Scientist: The target is an acetyltransferase (GNAT) domain-containing protein from Nitrosomonas cryotolerans.

Target sequence: MGMPPFIIRLVNWRDEAHLLRPVREAVFIKEQQIPAELEWDAFDISSLHALALAADGRPIGTARLLSDGHIGRMAVLQEWRGQCFDETTARGNAKQKIPACCD

Starting minibinder: ESTVDFELNGKPVTATAKDNGDGTTTLTLNIDGKEITATAKRAKMKSAERFDAADEKFEIELGSKLDSKEARIMALIVNLVFLLIALP

Predicted complex (target, then binder):
Amino acid sequence: MGMPPFIIRLVNWRDEAHLLRPVREAVFIKEQQIPAELEWDAFDISSLHALALAADGRPIGTARLLSDGHIGRMAVLQEWRGQCFDETTARGNAKQKIPACCD
Amino acid sequence: ESTVDFELNGKPVTATAKDNGDGTTTLTLNIDGKEITATAKRAKMKSAERFDAADEKFEIELGSKLDSKEARIMALIVNLVFLLIALP
């Protein structure tokens, strides 16, 4: 009875932009206040993307691999960050079992 | 040491994370029968500019992996997994 598992898929922009965009908007544009014209660039179309989904299909994370090997645009929705370990550090000083993401 | 189960491209994967006690964390996972070991160095992080920024901040060493396109794809996956399970 923990947090639902997540799913990771390797996707391309043309097929899955509709799931990649909301995560990057929430993290970079909304949370970090990056101007939209700086967040979106032409490399998305040619890049390989990793898409993390909650078990119910909601997008929760992204990462982008450029053709030259550079990894960027790494975003995880705030409520999904650190569910296995860093949440424990933020709440206490001992390693606690984190039921949501781990056994 | 913790484990997390997830699905990668429709296939089940179990990732085991071990805090090494020296600021590094080792992630072990099995993808398509191949065991991948990745060690990430914890960076000094402030939430304002780190793991949710555009550029990745982990130094990752893949175990016996060769430098190749496959290695870069594995690094992509490993970086995202580290963010989700809250390693540095």

Colleague: Every structure and every effect on binding here is a computational prediction, not a measurement.

Scientist: The first candidate changes the binder by A54G, I85M and A86V. What do the old residues touch?

Colleague: I85, at the helix end, rests on target F6 and F85. In the loops, A54 grazes target F28 and M74, and A86 grazes target G82 and F85. The candidate outperforms the start in silico and becomes the template. G54 has no steady contact, while M85 and V86 only brush the target around G82, so the contacts don't explain the gain.

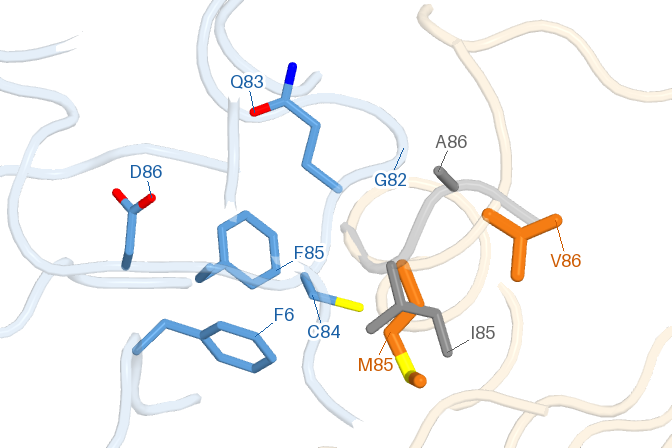
I85M and A86V near target F6, G82 and F85, with old side chains gray, new ones orange and target residues blue. Each close-up shows one of several predicted models, with close polar atoms joined by dashes; the text counts only contacts that most of the models share.

Scientist: What about S47K?

Colleague: This loop serine lies at the fringe of target V76 and R81. The change is predicted to be harmless but no help, so the template stays. The lysine finds no lasting partner, which probably leaves its charge in solvent.

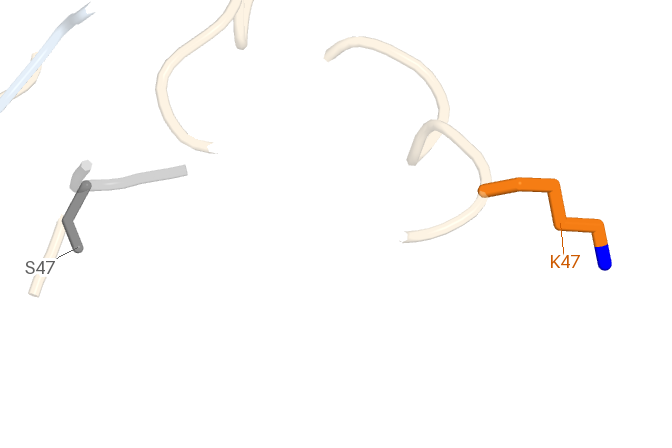
S47K, with the old binder laid onto the new pose and no target residue close enough to draw.

Scientist: And N9D?

Colleague: N9, just past the binder's first strand, hydrogen-bonds to the backbone of target I8 and L10. The candidate is about as likely to bind, by the model, and is not kept. Aspartate preserves those bonds and leans on target R9 without a salt bridge, so the similarly shaped residues seem interchangeable.

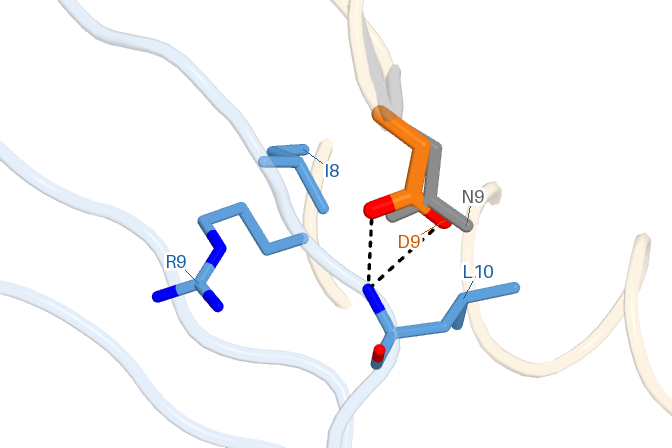
N9D beside target I8, R9 and L10.

Scientist: How do E1P, E7L and F51R fare together?

Colleague: Terminal E1 skims target D103. E7, in the first strand, lies against target I7 and pairs backbones with target I8. Loop residue F51 grazes target I71, G72 and R73. The set is predicted to be helpful and joins the template. P1 has no steady contact, and L7 keeps the pairing while adding target M1. R51 forms a salt bridge with target D68, lies against target H70 and makes a backbone hydrogen bond to target R73. Charge pairing and a greasier strand are both plausible contributors.

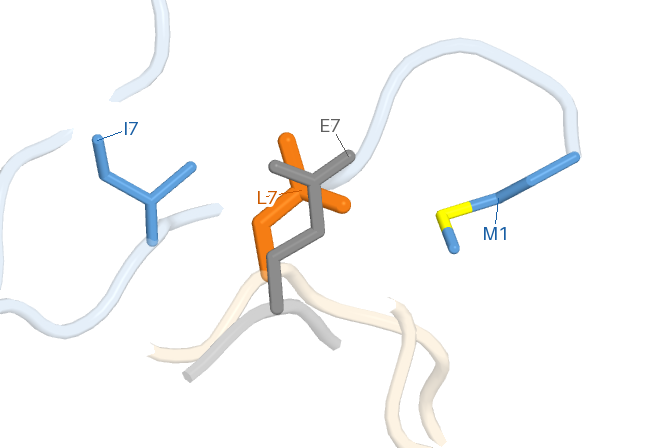
E7L beside target M1 and I7.

Scientist: What happens with D5F, N9F and L84N?

Colleague: D5, in the first strand, touches target M1, and N9 bonds to target I8 and L10. Helix residue L84 sits against target F6 and V76. This candidate underperforms badly in silico and is dropped. F5 adds target P4 and P5, but F9 loses the hydrogen bonds. N84 gives up its hydrophobic contacts and bonds to the backbone of target W80. Either the frayed pairing or a polar group in a greasy site could be responsible.

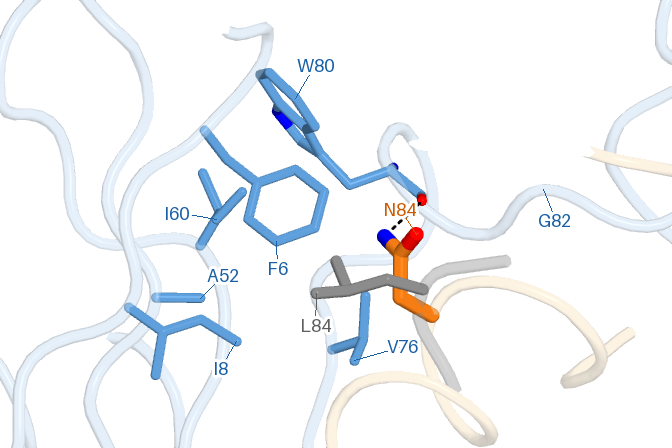
L84N among target F6, V76, W80 and G82.

Scientist: And L87P?

Colleague: L87, in the tail after the helix, shares a backbone hydrogen bond with target G82. With proline the binder is more likely to bind, by the model, so this is the new template. P87 rests against target G82 without that bond. The contacts don't explain the gain, though proline may stiffen the tail in a useful shape.

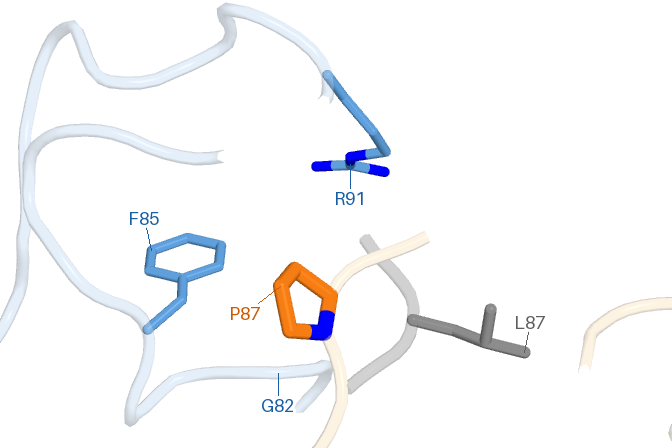
L87P near target G82, F85 and R91.

Scientist: What do D55E, L76F and M85S do?

Colleague: Loop residue D55 hydrogen-bonds to target Q32, and M85 brushes target G82. On the helix, L76 nestles among target L48, A50, A63, R64, L65 and I71. The combination is predicted to be very harmful, and the template stands. E55 gains a salt bridge with target R73, S85 meets target F85, and F76 reaches target L10 and H49 too. However, binder R51 loses target D68 and H70. The bulkier ring or longer acid may displace the loop.

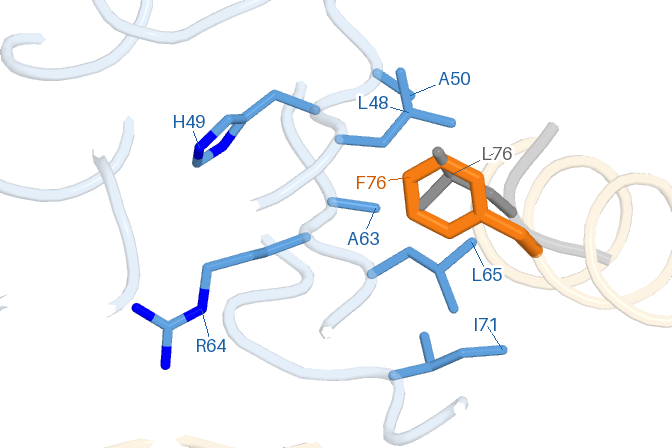
L76F among target L48, A50, A63, L65 and I71.

Scientist: Suppose N9D comes with L27F and N79R?

Colleague: N9 still bonds to target I8 and L10. L27, in the third strand, has no steady target contact, and helix residue N79 touches target I71 and M74. The candidate outperforms the template in silico and replaces it. D9 keeps the bonds, F27 stays off the interface, and R79 has the same neighbors. Binder D55 now forms a salt bridge with target R73. Since N9D alone was neutral earlier, the other changes may help indirectly, perhaps by settling the fold.

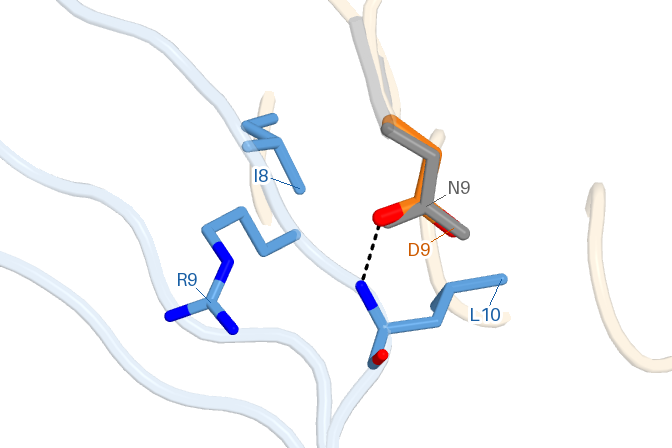
N9D against target I8, R9 and L10.

Scientist: How about V4R, V13M and D55M?

Colleague: V4, in the first strand, fits against target P5, F6 and F85, while V13, in the second, skims target M1. D55 pairs with target R73. The result is much less likely to bind, by the model, and is set aside. R4 touches target M3, F6 and C84, M13 has no steady partner, and M55 moves toward target V76 and R81. Losing the salt bridge and putting charge on a hydrophobic patch are both likely costs.

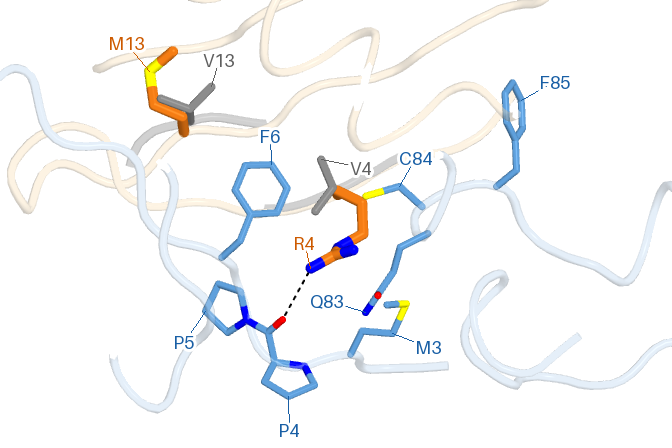
V4R and V13M, with target M3, P5, F6 and F85.

Scientist: What of K46I, L76F and L80F?

Colleague: Loop residue K46 hydrogen-bonds to target Q32. L76 sits by target A50, A63 and L65, and L80, a helical turn along, covers target I8, A50, G61 and T62. These changes are predicted to be strongly harmful and are not kept. I46 loses the bond, both rings still contact the target's sheet, and the pose shifts. The rings may be too large for the leucines' places.

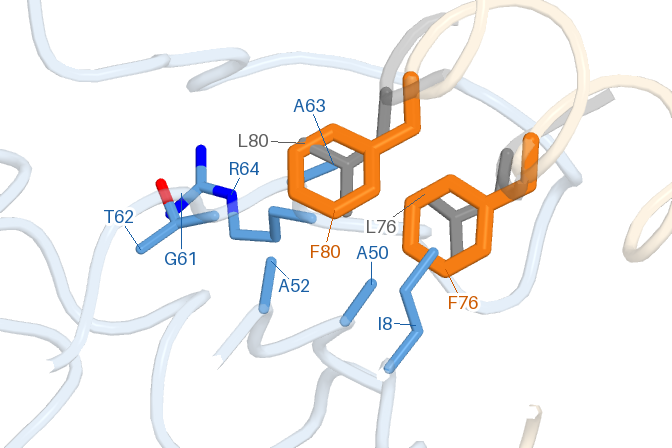
L76F and L80F near target I8, A50, G61 and A63.

Scientist: And D55Y with R79N and V86A?

Colleague: D55 holds target R73, R79 lies on target I71 and M74, and V86 grazes target G82. The candidate underperforms by a wide margin in silico, so the template is unchanged. Y55 turns to target R81, N79 keeps only target M74, and A86 still grazes target G82. Binder R51 also loses target D68, suggesting that the loop has come loose.

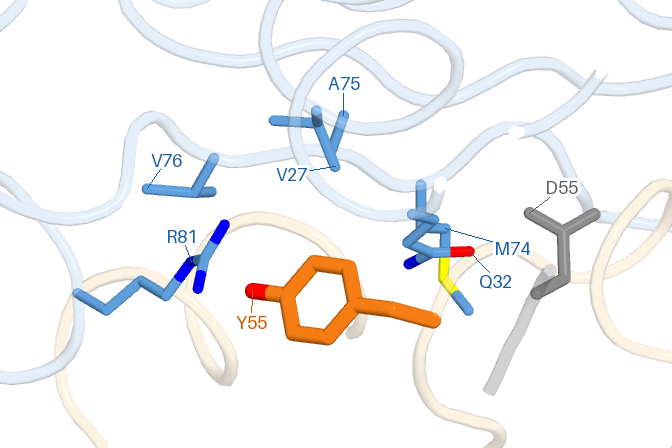
D55Y near target Q32, V76 and R81, with the old binder laid onto the new pose.

Scientist: What does L84V do alone?

Colleague: L84 contacts target F6, V76 and F85, with backbone bonds to target G82 and Q83. The change is predicted to be harmless, with no advantage, so leucine stays. Valine loses target F85 but keeps the rest, so a somewhat smaller hydrophobic residue apparently suffices.

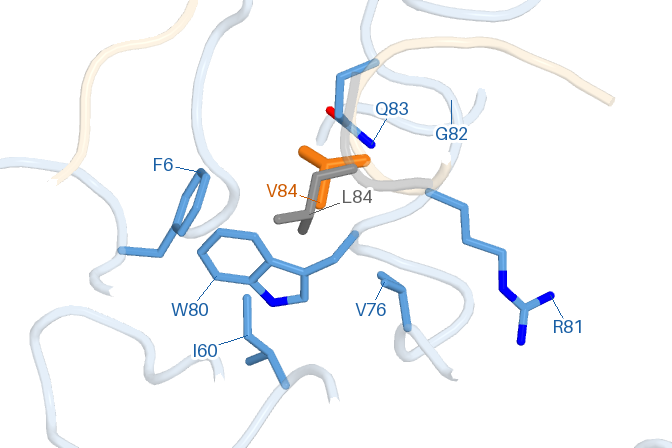
L84V among target F6, V76, G82 and Q83.

Scientist: How do E56D, R72L and I77Y turn out?

Colleague: Loop residue E56 skims target M74. On the helix, R72 touches target L65 and G69 and bonds to the backbone of target S67, while I77 brushes target I8, L10 and A50. This binder is far less likely to bind, by the model, and is dropped. The pose shifts: D56 has no steady contact, Y77 meets target F6, and L72 takes the patch that binder L76 occupied. The helix seems to slip by a turn, perhaps because a second leucine competes for that site.

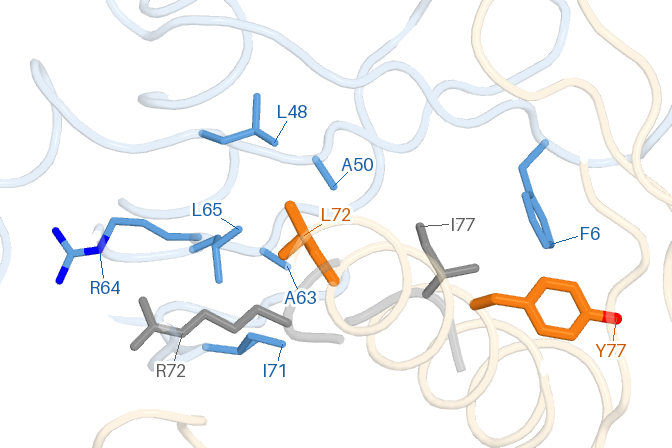
R72L and I77Y with target F6, A50, L65 and I71, the old binder laid onto the new pose.

Scientist: What about D5N, D55Y and F58Y?

Colleague: D5 touches target M1, D55 pairs with target R73, and F58, in the fifth strand, rests on target M74. The set is predicted to be harmful and is not adopted. N5 keeps its contact, but Y55 moves to target R81 and Y58 leaves target M74. Binder R51 loses target D68 as well, so a loosened loop is again a likely cause.

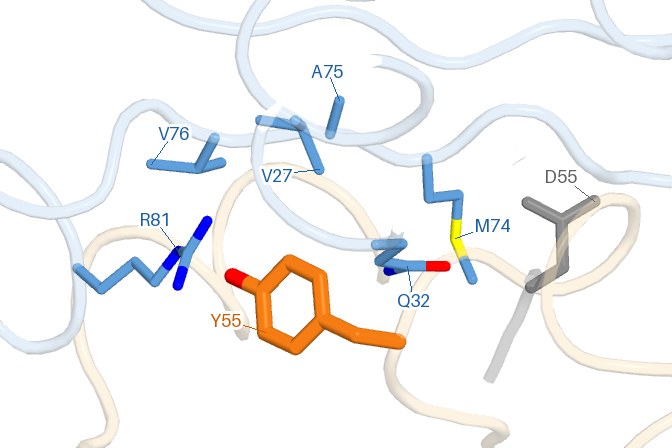
D55Y near target M74, V76 and R81, with the old binder laid onto the new pose.

Scientist: And R51A, D55G and L84A?

Colleague: R51 lies along target F43, L66 and H70 and pairs with target D68. D55 pairs with target R73, and L84 covers target F6, V76 and F85. The candidate underperforms severely in silico, leaving the template in place. A51 and G55 only graze the target around Q32, and A84 keeps target F6 and its backbone bonds. Stripping away salt bridges and packing together probably explains the drop.

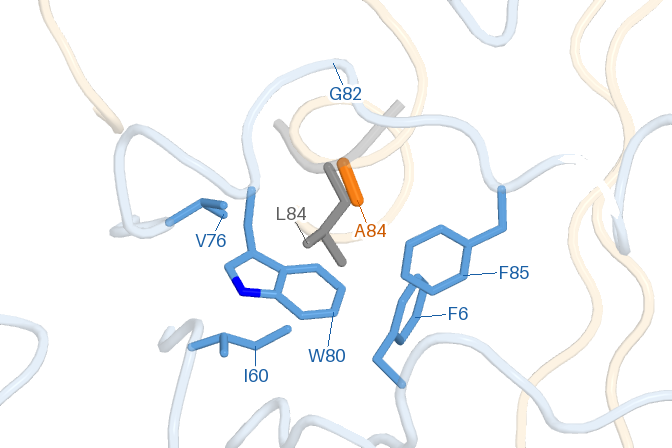
L84A near target F6, V76 and F85.

Scientist: What comes of D52E, L84V and V86M?

Colleague: Loop residue D52 hydrogen-bonds to target H70, L84 sits on target F6, V76 and F85, and V86 brushes target G82. Together the changes are predicted to be very harmful and are discarded. E52 adds salt bridges with target R64 and R73, V84 loses target F85, and M86 still just brushes target G82. L84V alone was neutral, which points to the other changes or the combination, though the contacts give no clear cause.

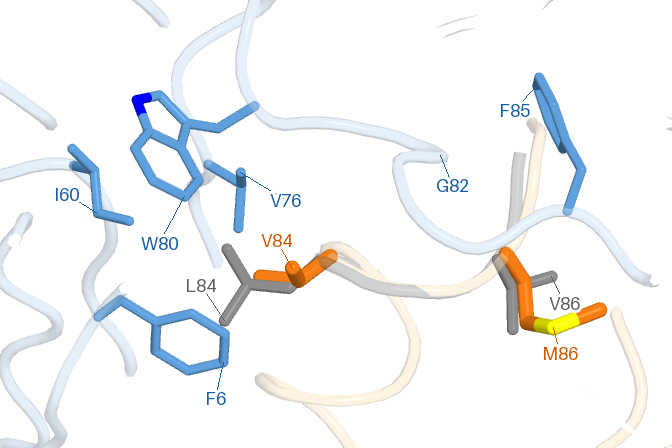
L84V and V86M near target F6, V76, G82 and F85.

Scientist: How do S2K, D55R and E56K compare?

Colleague: S2, in the first strand, skims target C102. D55 pairs with target R73, and E56 grazes target M74. The candidate is less likely to bind, by the model, and is not kept. K2 reaches target F85, but R55 and K56 have no steady contacts, and binder R51 loses target D68. Added positive charge near target R73 may push the loop away.

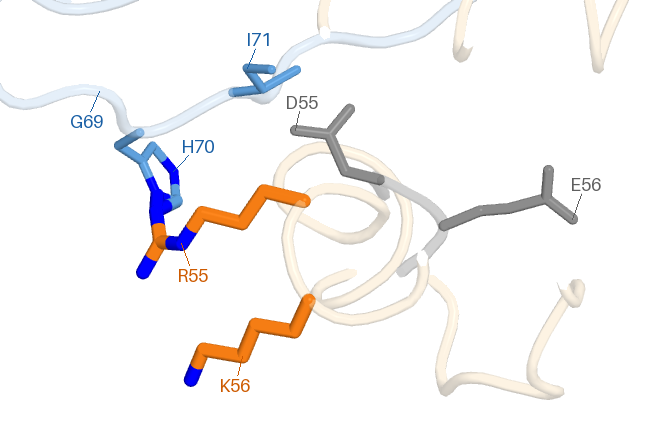
D55R and E56K with target G69, H70 and I71, the old binder laid onto the new pose.

Scientist: Which design comes out best?

Colleague: The template carrying E1P, E7L, N9D, L27F, F51R, A54G, N79R, I85M, A86V and L87P. It far outperforms the start in silico, and its predicted interface is confident.

Final sequence: PSTVDFLLDGKPVTATAKDNGDGTTTFTLNIDGKEITATAKRAKMKSAERRDAGDEKFEIELGSKLDSKEARIMALIVRLVFLLMVPP

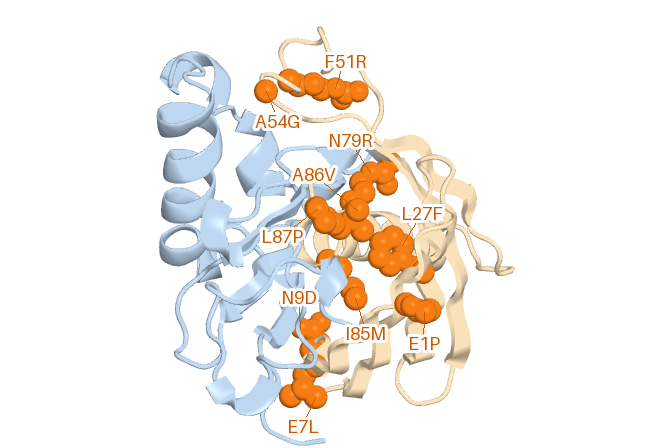
The final complex, with the target pale blue, the binder pale orange and side chains that differ from the start as orange spheres.

Scientist: So what does this target want from a binder?

Colleague: The predictions favor a paired strand, a hydrophobic helix face and a charged loop. On the strand, binder V4, F6, L7 and L8 supply nonpolar packing around target F6, I7 and I8, while position 9 takes asparagine or aspartate to bond with the target's backbone.

On the helix, they favor leucines at binder 76 and 80 against the target's sheet, and leucine or valine at 84 by target F6 and V76. Arginines at binder 72 and 79 accompany these, and proline suits 87. In the loop, binder R51 pairs with target D68, D52 with target H70, and D55 with target R73.

They disfavor aromatic rings at binder 76 and 80, charge at 4, a polar or tiny residue at 84, and replacing the loop's arginine or aspartates, even with glutamate. Those warnings all come from combined changes, so the blame on any single position remains an inference.